The starting design is an 85-residue minibinder that lays three strands and part of a helix against UPF0102 protein FE785_08410, from Piscirickettsiaceae.

Target sequence: MSWFSIHNKRDIGQQKEAQAKQWLSQQGLKIIAENYHCKGGEIDLIAIESNGSFEDTLVFIEVKYRKQNDFGHPSEFVNANKQRHLIHCAQCYLQQHPQYGHYAMRFDVIGYLADAEQPEWIQNAFGI

Starting design: MSENELKIESIEITNLIAVSDDKGEVSLFLTLKVKVKYKGKERELAKSGIINAKIPEETAIAIAYNEALAKIQVAIEKFMKKVDQ

Predicted complex (target, then binder):
């Protein structure tokens, strides 16, 4: 098990991102980008949340996995340094996709705890 | 007469993220929520501003706030046009 975890850490991350994509789609989000890279960081998923035709939200999503009995809330995995990189990458994405410039925006965390079948979805995971 | 005019019921900052690095760069994100009423219709509008720059935090807040406000003004215009159709 430990050799599998060390050897397959990247594969587990990709599995959780794919799982989150499917789950978020079932919640009504339209995934528009996966593994968006910018200088100094990346965003796991980018989605559109629609509430009818007037106010769409561009959602920047971090997917986290943690083993049982370790830590508190999944949002605690996104330290200040990671938050800076996410905000920077979000700005880069908007500069490359000006059609979303008038959207509302939000940063969410999808957290998978060990053996849990359902993730925890934390909307507006950073700030106040 | 006054029922047919735009009314701003409230303006509030509902999310603010401000983080700095040891080199003085501020990364700032804020969301501005505005509640409006127009011709008997009500709407909540939320828009955000982002800035990453080597500037004082107060300046970054002002810039991101004005960016969000400009987007709110556009959203209000769209809302009024939809109500007027």
């Amino acid at each position: 098990m430990s050799w599998f975890s060390i050897h397959n850490k990247r594969d587990i991350g990709q599995q959780k991102e794919a799982q989150a994509k499917q789950w978020l789609s079932q919640q009504g989000l339209k995934i528009i980008a996966e593994n968006y890279h910018c200088k100094g960081g990346e965003i796991d998923l980018i989605a559109i949340e629609s509430n009818g035709s007037f106010e769409d939200t561009l959602v920047f999503i971090e997917v986290k996995y943690r083993k049982q009995n370790d830590f508190g809330h999944p949002s605690e995995f996104v330290n200040a340094n990671k938050q800076r990189h996410l905000i920077h990458c979000a700005q880069c994405y908007l500069q490359q996709h000006p059609q979303y410039g008038h959207y509302a925006m939000r940063f969410d965390v999808i957290g998978y705890l060990a053996d849990a079948e359902q993730p925890e979805w934390i909307q507006n995971a950073f700030g106040i | 007469m006054s029922e047919n005019e735009l009314k701003i019921e409230s303006i509030e900052i509902t999310n603010l993220i401000a983080v700095s690095d040891d080199k003085g760069e501020v990364s700032l994100f804020l969301t501005l929520k505005v509640k409006v009423k127009y011709k008997g219709k009500e709407r909540e509008l939320a828009k955000s501003g982002i800035i990453n720059a080597k500037i004082p935090e107060e300046t970054a807040i002002a810039i991101a706030y004005n960016e969000a406000l400009a987007k709110i003004q556009v959203a209000i215009e769209k809302f009024m046009k939809k109500v007027d159709q």

All structures here are computed, and each reported effect reflects a prediction about the interface, with nothing measured.

On the binder's first two strands, I17, S27 and F29 gather around I87 of a target helix, while V19 and D21 lie against target R84. On the third strand, I50 and N52 meet the same helix near target Q91, and S48 joins F29 and I50 in covering M105 on a target strand. Toward the target's loops, binder K47 forms a salt bridge with E55, and binder R43, L45 and F79 rest on F54. Every edit is to the binder, and each variant is compared with the parent, the best design so far.

S48F, I50V and A75L are evaluated together for their effect on binding, and the predicted call is strongly unfavorable. The variant has no reliable pose, so only the old contacts offer clues. Binder S48 hydrogen-bonds to the backbone of target M105, and I50 sits against target A90, Q91 and M105. A phenyl ring may crowd the first site while valine underfills the second. Binder A75 only grazes target F54.

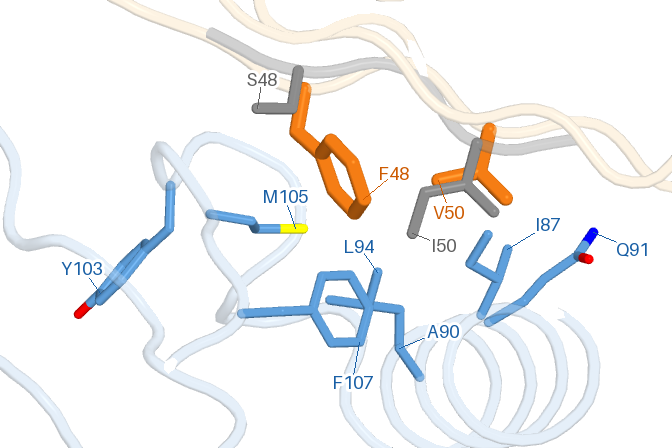
I50V and S48F near target A90, Q91 and M105, with old side chains in gray, new ones in orange and target residues in blue. In every panel, a dashed line is a polar contact in that particular model; the text counts only contacts that most of the models share.

Honestly, the L28I, K47N, K71F variant looks like a step backward in the prediction. Binder N47 keeps the lysine's hydrogen bond to the backbone of target H102, but has no charge to pair with target E55. Binder F71 trades a hydrogen bond to the backbone of target G101 for packing there and on H102, while position 28 stays peripheral. The backbone bond from binder A46 to target E55 also goes. Lost polar contacts may contribute, though no edit is isolated.

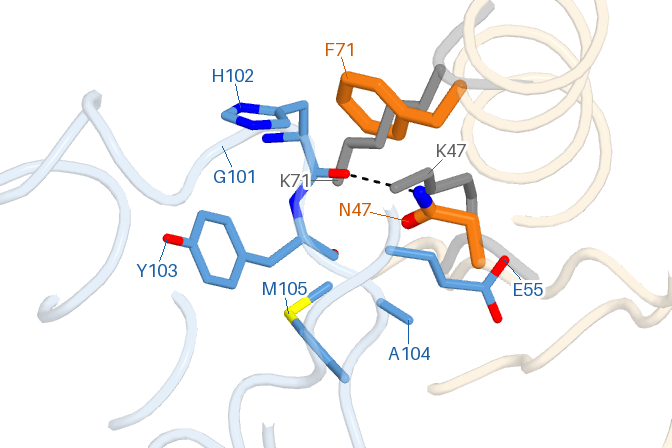
K47N and K71F beside target E55, G101 and H102.

S27N, A46K and V74Y, applied to the parent, yield a much looser predicted binder. Binder N27 still lies against target R84 and I87, and Y74 gains packing on target H102. Binder K46 loses the alanine's backbone bond to target E55 and merely brushes target A104. The larger amide at position 27 may fit poorly, but the contacts do not account for so large a drop.

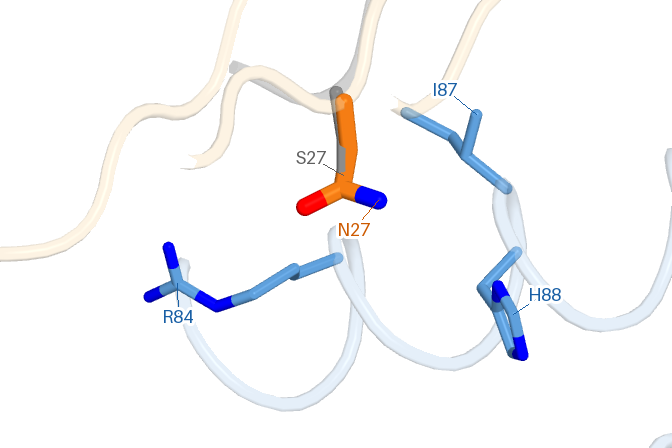
S27N beside target R84, I87 and H88.

The binder is changed by I17F and V74A, and what follows for predicted binding is impairment. Binder F17 meets the same target residues as the isoleucine, I87, F126 and G127, while A74 gives up a faint touch on target H102. A rigid ring may suit this patch less well than a compact aliphatic chain, or the trimmed valine may have supported the binder's helix.

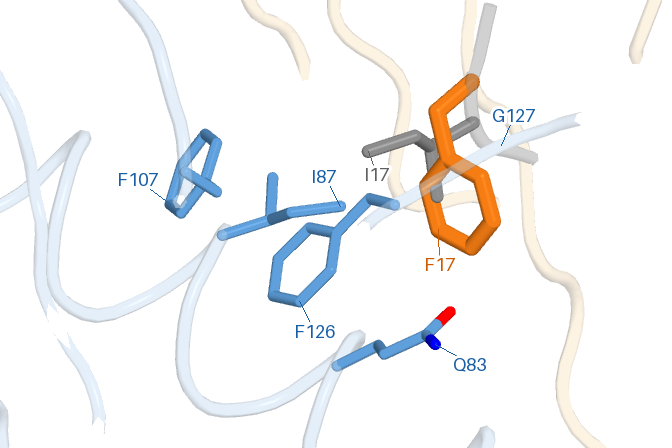
I17F among target I87, F126 and G127.

For I17L, F29I and I50L, the predicted call is strongly unfavorable. All stay hydrophobic, yet each shifts its footprint. Binder L17 loses target G127, I29 no longer reaches target I87, and L50 exchanges target A90 for L94. This suggests that shape matters as well as hydrophobicity in the center of the interface, although the edits cannot be ranked against one another.

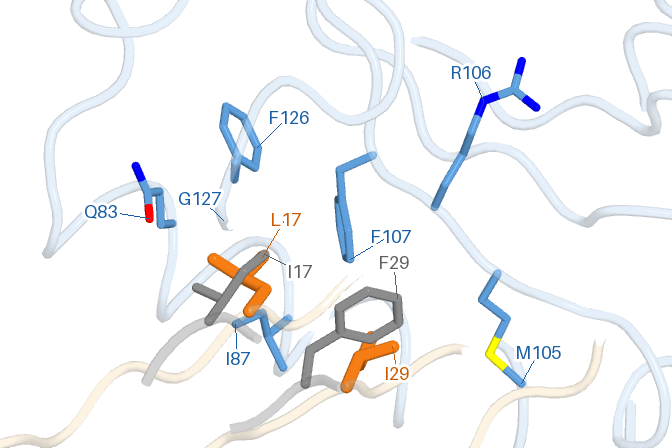
I17L and F29I near target I87, M105, F107 and F126.

The K47A, N52L variant looks like a wash in the prediction. Binder A47 gives up both the salt bridge to target E55 and the hydrogen bond to target H102. Binder L52 stays against target H88 and replaces a hydrogen bond to Q91 with packing, while binder T31 picks up a bond to the backbone of target M105. Either the lost polar contacts are worth little or the gains offset them, so lysine 47 does not appear indispensable.

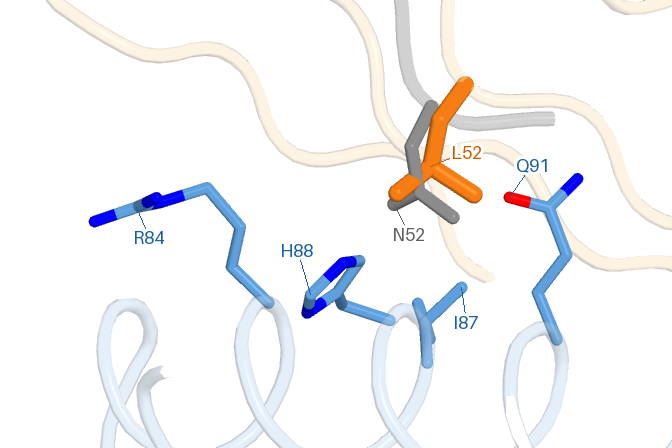
N52L beside target H88 and Q91.

L45N, I51G and K78R yield a far looser binder in the model. Binder N45 abandons the leucine's packing on target F54, and neither G51 nor R78 holds a steady contact. Farther off, binder D21, S27 and N52 each lose packing on the target helix. A polar amide is a poor substitute for leucine against an aromatic ring, and glycine may loosen the third strand, which could explain the distant losses.

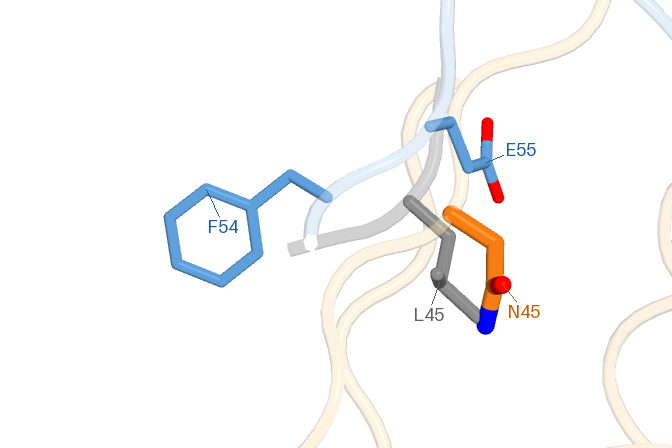
L45N next to target F54 and E55.

With R43Q and N52Q, the expected consequence for binding is impairment. Binder Q43 rests on target F54 as the arginine does. The clearer change is at binder position 52, where asparagine packs against target H88 and hydrogen-bonds to Q91, but glutamine only skims them. The extra methylene may carry the amide past its partner.

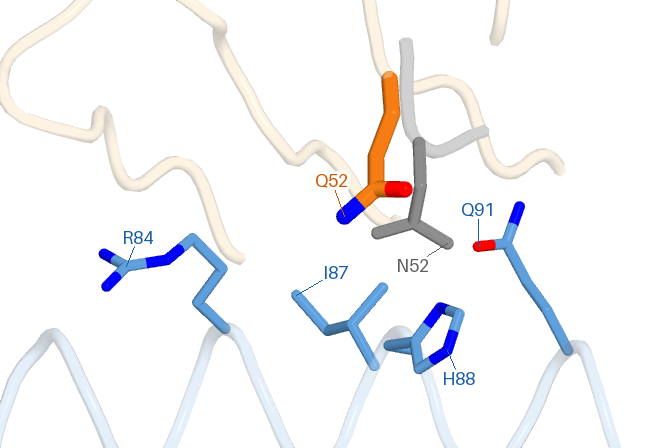
N52Q near target R84, H88 and Q91.

I17V, L45M and A75S are evaluated together, and the predicted call is neutral. Binder V17 retains target I87, F126 and G127, so a smaller beta-branched residue seems adequate there. Binder M45 slips off target F54, while S75 adds a hydrogen bond to target E55 and D21 forms a salt bridge with target R84. These gains and losses may cancel.

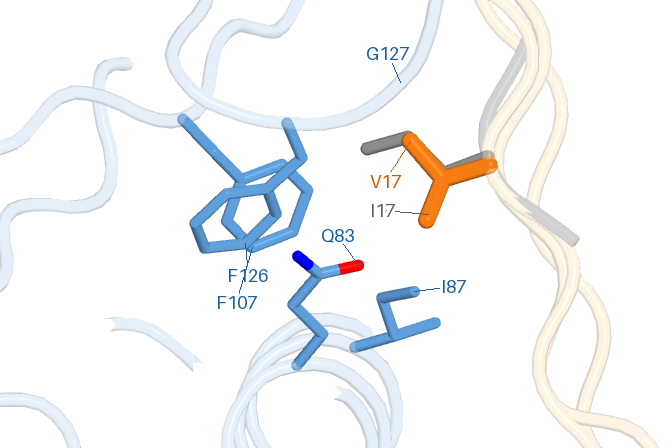
I17V among target I87, F126 and G127.

The F29I, K47L, I50S variant looks like a long step backward, and the prediction settles on no dependable pose. In the parent, binder F29 and I50 together cover target I87, A90, M105 and F107. Shrinking the first and making the second small and polar probably strips much of that cover. Leucine at binder position 47 also cannot pair with target E55, though the earlier alanine variant tolerates that loss.

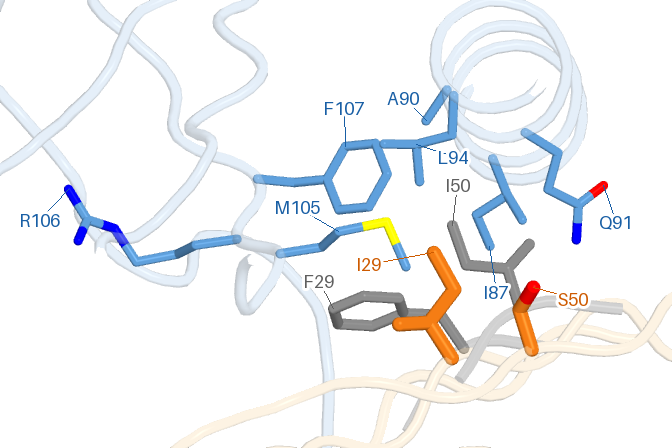
F29I and I50S near target I87, A90, M105 and F107.

N15D, R43K and N52A yield a much looser predicted binder, again without a trustworthy placement. In the parent, binder N15 hydrogen-bonds to target N124, R43 lies on target F54, and N52 engages target H88 and Q91. Aspartate adds a charge and removes a side-chain donor, and alanine is probably too short to do the work of N52. Which edit matters most is unresolved.

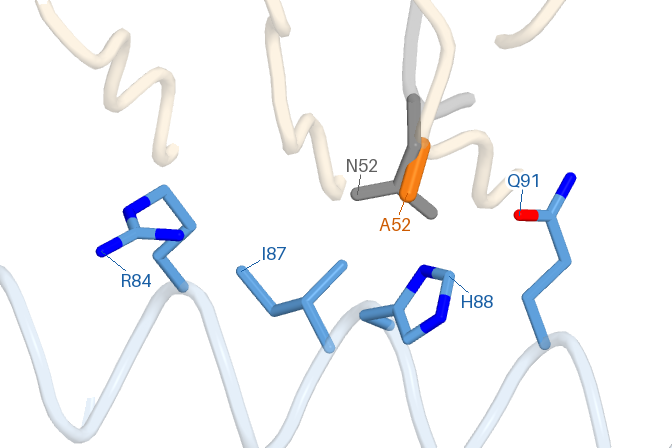
N52A near target H88 and Q91.

The binder is changed by N15F, L16W and K71Y, and what follows is severe predicted impairment. Binder F15 loses the bond to target N124. W16 packs against target Q83, I87 and F126, while its neighbor I17 loses the latter two and V19 leaves target A80. Binder Y71 swaps its bond to target G101 for bonds to E55 and H102. The bulky rings appear to push the first strand out of place, so new contacts come at the expense of established ones.

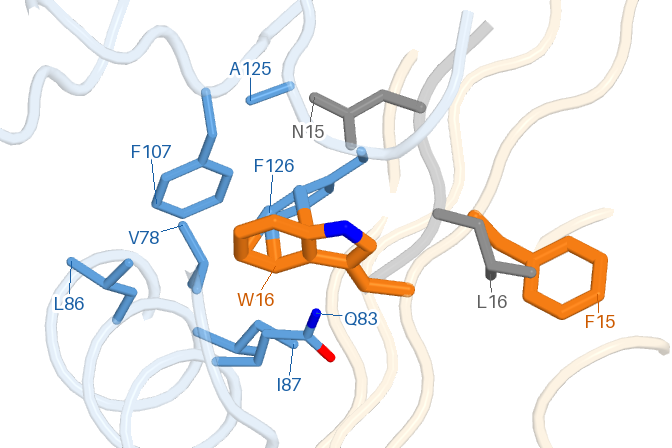
L16W and N15F near target Q83, I87 and F126, with the old binder laid onto the new pose.

For A46L and K78R, the predicted call is favorable. Binder L46 only brushes target A104, and the backbone bond to target E55 is absent from this model. Binder R78, where lysine hardly reaches target F54, now packs on and hydrogen-bonds to target H102, and binder D21 gains a salt bridge with target R84. Arginine's long, flat end suits a histidine ring, but it makes no such contact in the earlier variant with L45N and I51G, so its role seems to depend on context. Both edits are carried into the new parent.

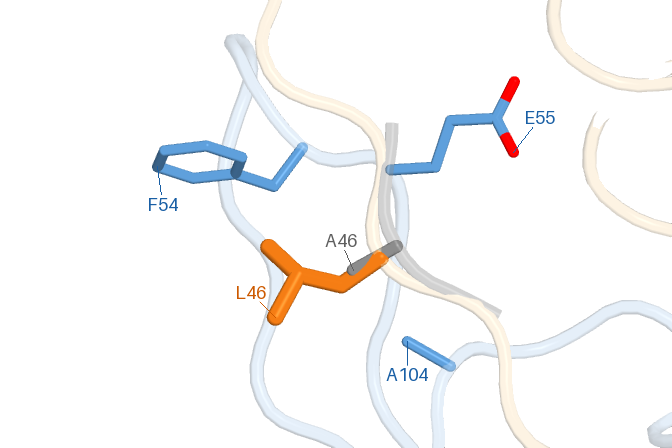
A46L near target F54, E55 and A104.

Honestly, the R43M, F79L, M80K variant looks like an improvement in the prediction. In the parent as now modelled, none of these binder positions holds a steady target contact. After the edits, L79 packs on target F54, while M43 and K80 remain unengaged. Leucine may nest against that ring more readily than phenylalanine does, though the other edits could act through the binder's own fold. All three are carried forward.

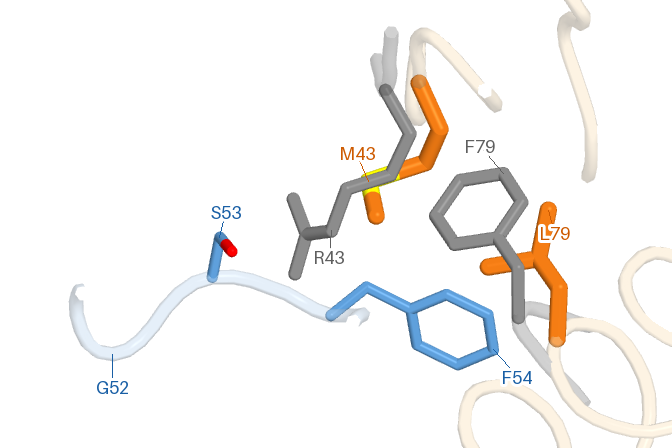
R43M and F79L near target S53 and F54.

E25N, K47A and N52L yield a binder predicted to be about equivalent to the parent. Binder position 25 stays clear of the target. A47 again drops its bonds to target E55 and H102, L52 keeps target H88 but not the bond to Q91, and binder T31 again bonds to the backbone of target M105. The K47A and N52L pair thus seems tolerated in a second background, and the parent is unchanged.

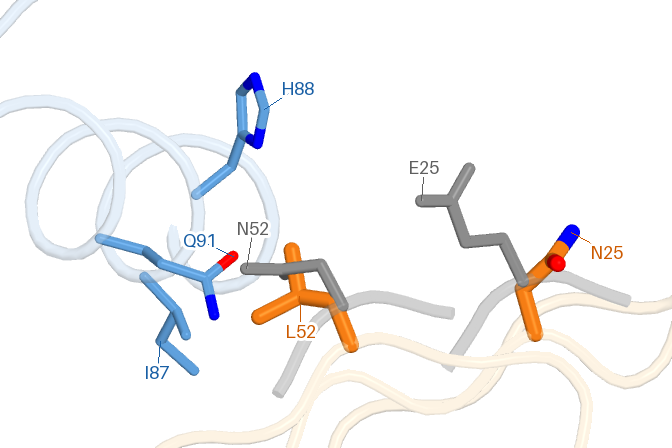
N52L and E25N, with target I87, H88 and Q91.

The binder is changed by E25L, L28A and L45M, and what follows for expected binding is severe impairment. Binder L25 and A28 only graze target R84 and I87, respectively. M45 loses the leucine's hold on target F54, and binder V19 leaves target A80. Since L45M also appears in a neutral variant, it is an incomplete explanation. Cutting L28 back to alanine may weaken the binder's own packing.

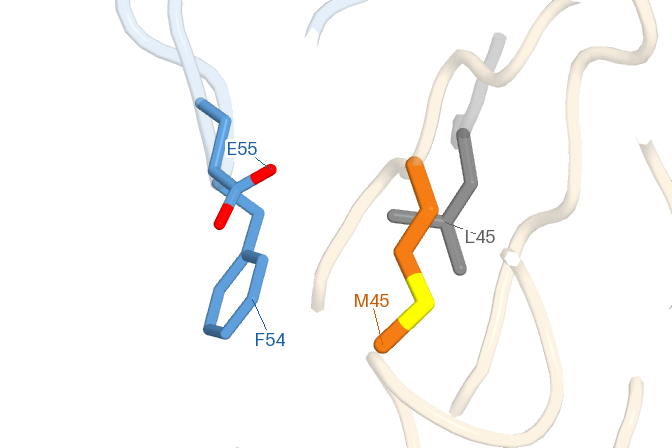
L45M next to target F54 and E55.

I51V and N52L are evaluated together, and the predicted call is strongly unfavorable. Binder V51 loses a marginal touch on target Q91. L52 packs on target H88 and Q91 without the asparagine's hydrogen bond, and the backbone bond from binder I50 to Q91 disappears. N52L is tolerated alongside K47A, so suspicion falls on I51V or on this combination. Isoleucine may brace the strand, but the small contact changes leave the size of the drop unexplained.

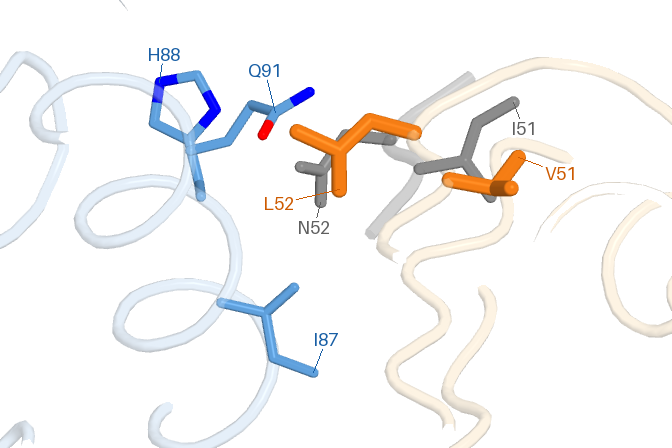
N52L and I51V near target I87, H88 and Q91.

The best design overall carries R43M, A46L, K78R, F79L and M80K. It is predicted to bind better than the start, with a confidently modelled interface.

Final design: MSENELKIESIEITNLIAVSDDKGEVSLFLTLKVKVKYKGKEMELLKSGIINAKIPEETAIAIAYNEALAKIQVAIERLKKKVDQ

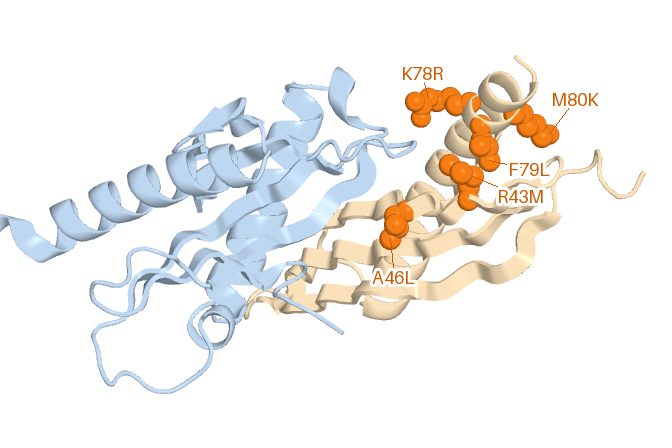
The final complex, with the target in pale blue, the binder in pale orange and the side chains that differ from the start as orange spheres.

The predictions favor a closely fitted hydrophobic center over target I87, M105, F107 and F126. On the binder, that means isoleucine or valine at 17, phenylalanine at 29 and isoleucine at 50, with small serines at 27 and 48. Along the target helix, they favor keeping binder V19 and D21 against R84, and N52 against H88 and Q91. Leucine is tolerated at 52 only in the variants that also carry K47A.

At the edge, the predictions favor binder leucines at 45 and 79 against target F54. Binder L46 and R78 arrive together with a gain, but in the final model L46 shows the backbone bond to target E55 and R78 is not among the main contacts, so the source of that gain remains uncertain. The salt bridge from binder K47 appears negotiable. The changes to avoid, all judged from combined edits, are aromatic bulk at binder positions 15 to 17 or 48, reshaping F29 or I50, and trimming L28 or I51, which scarcely meet the target but may support the strands that do.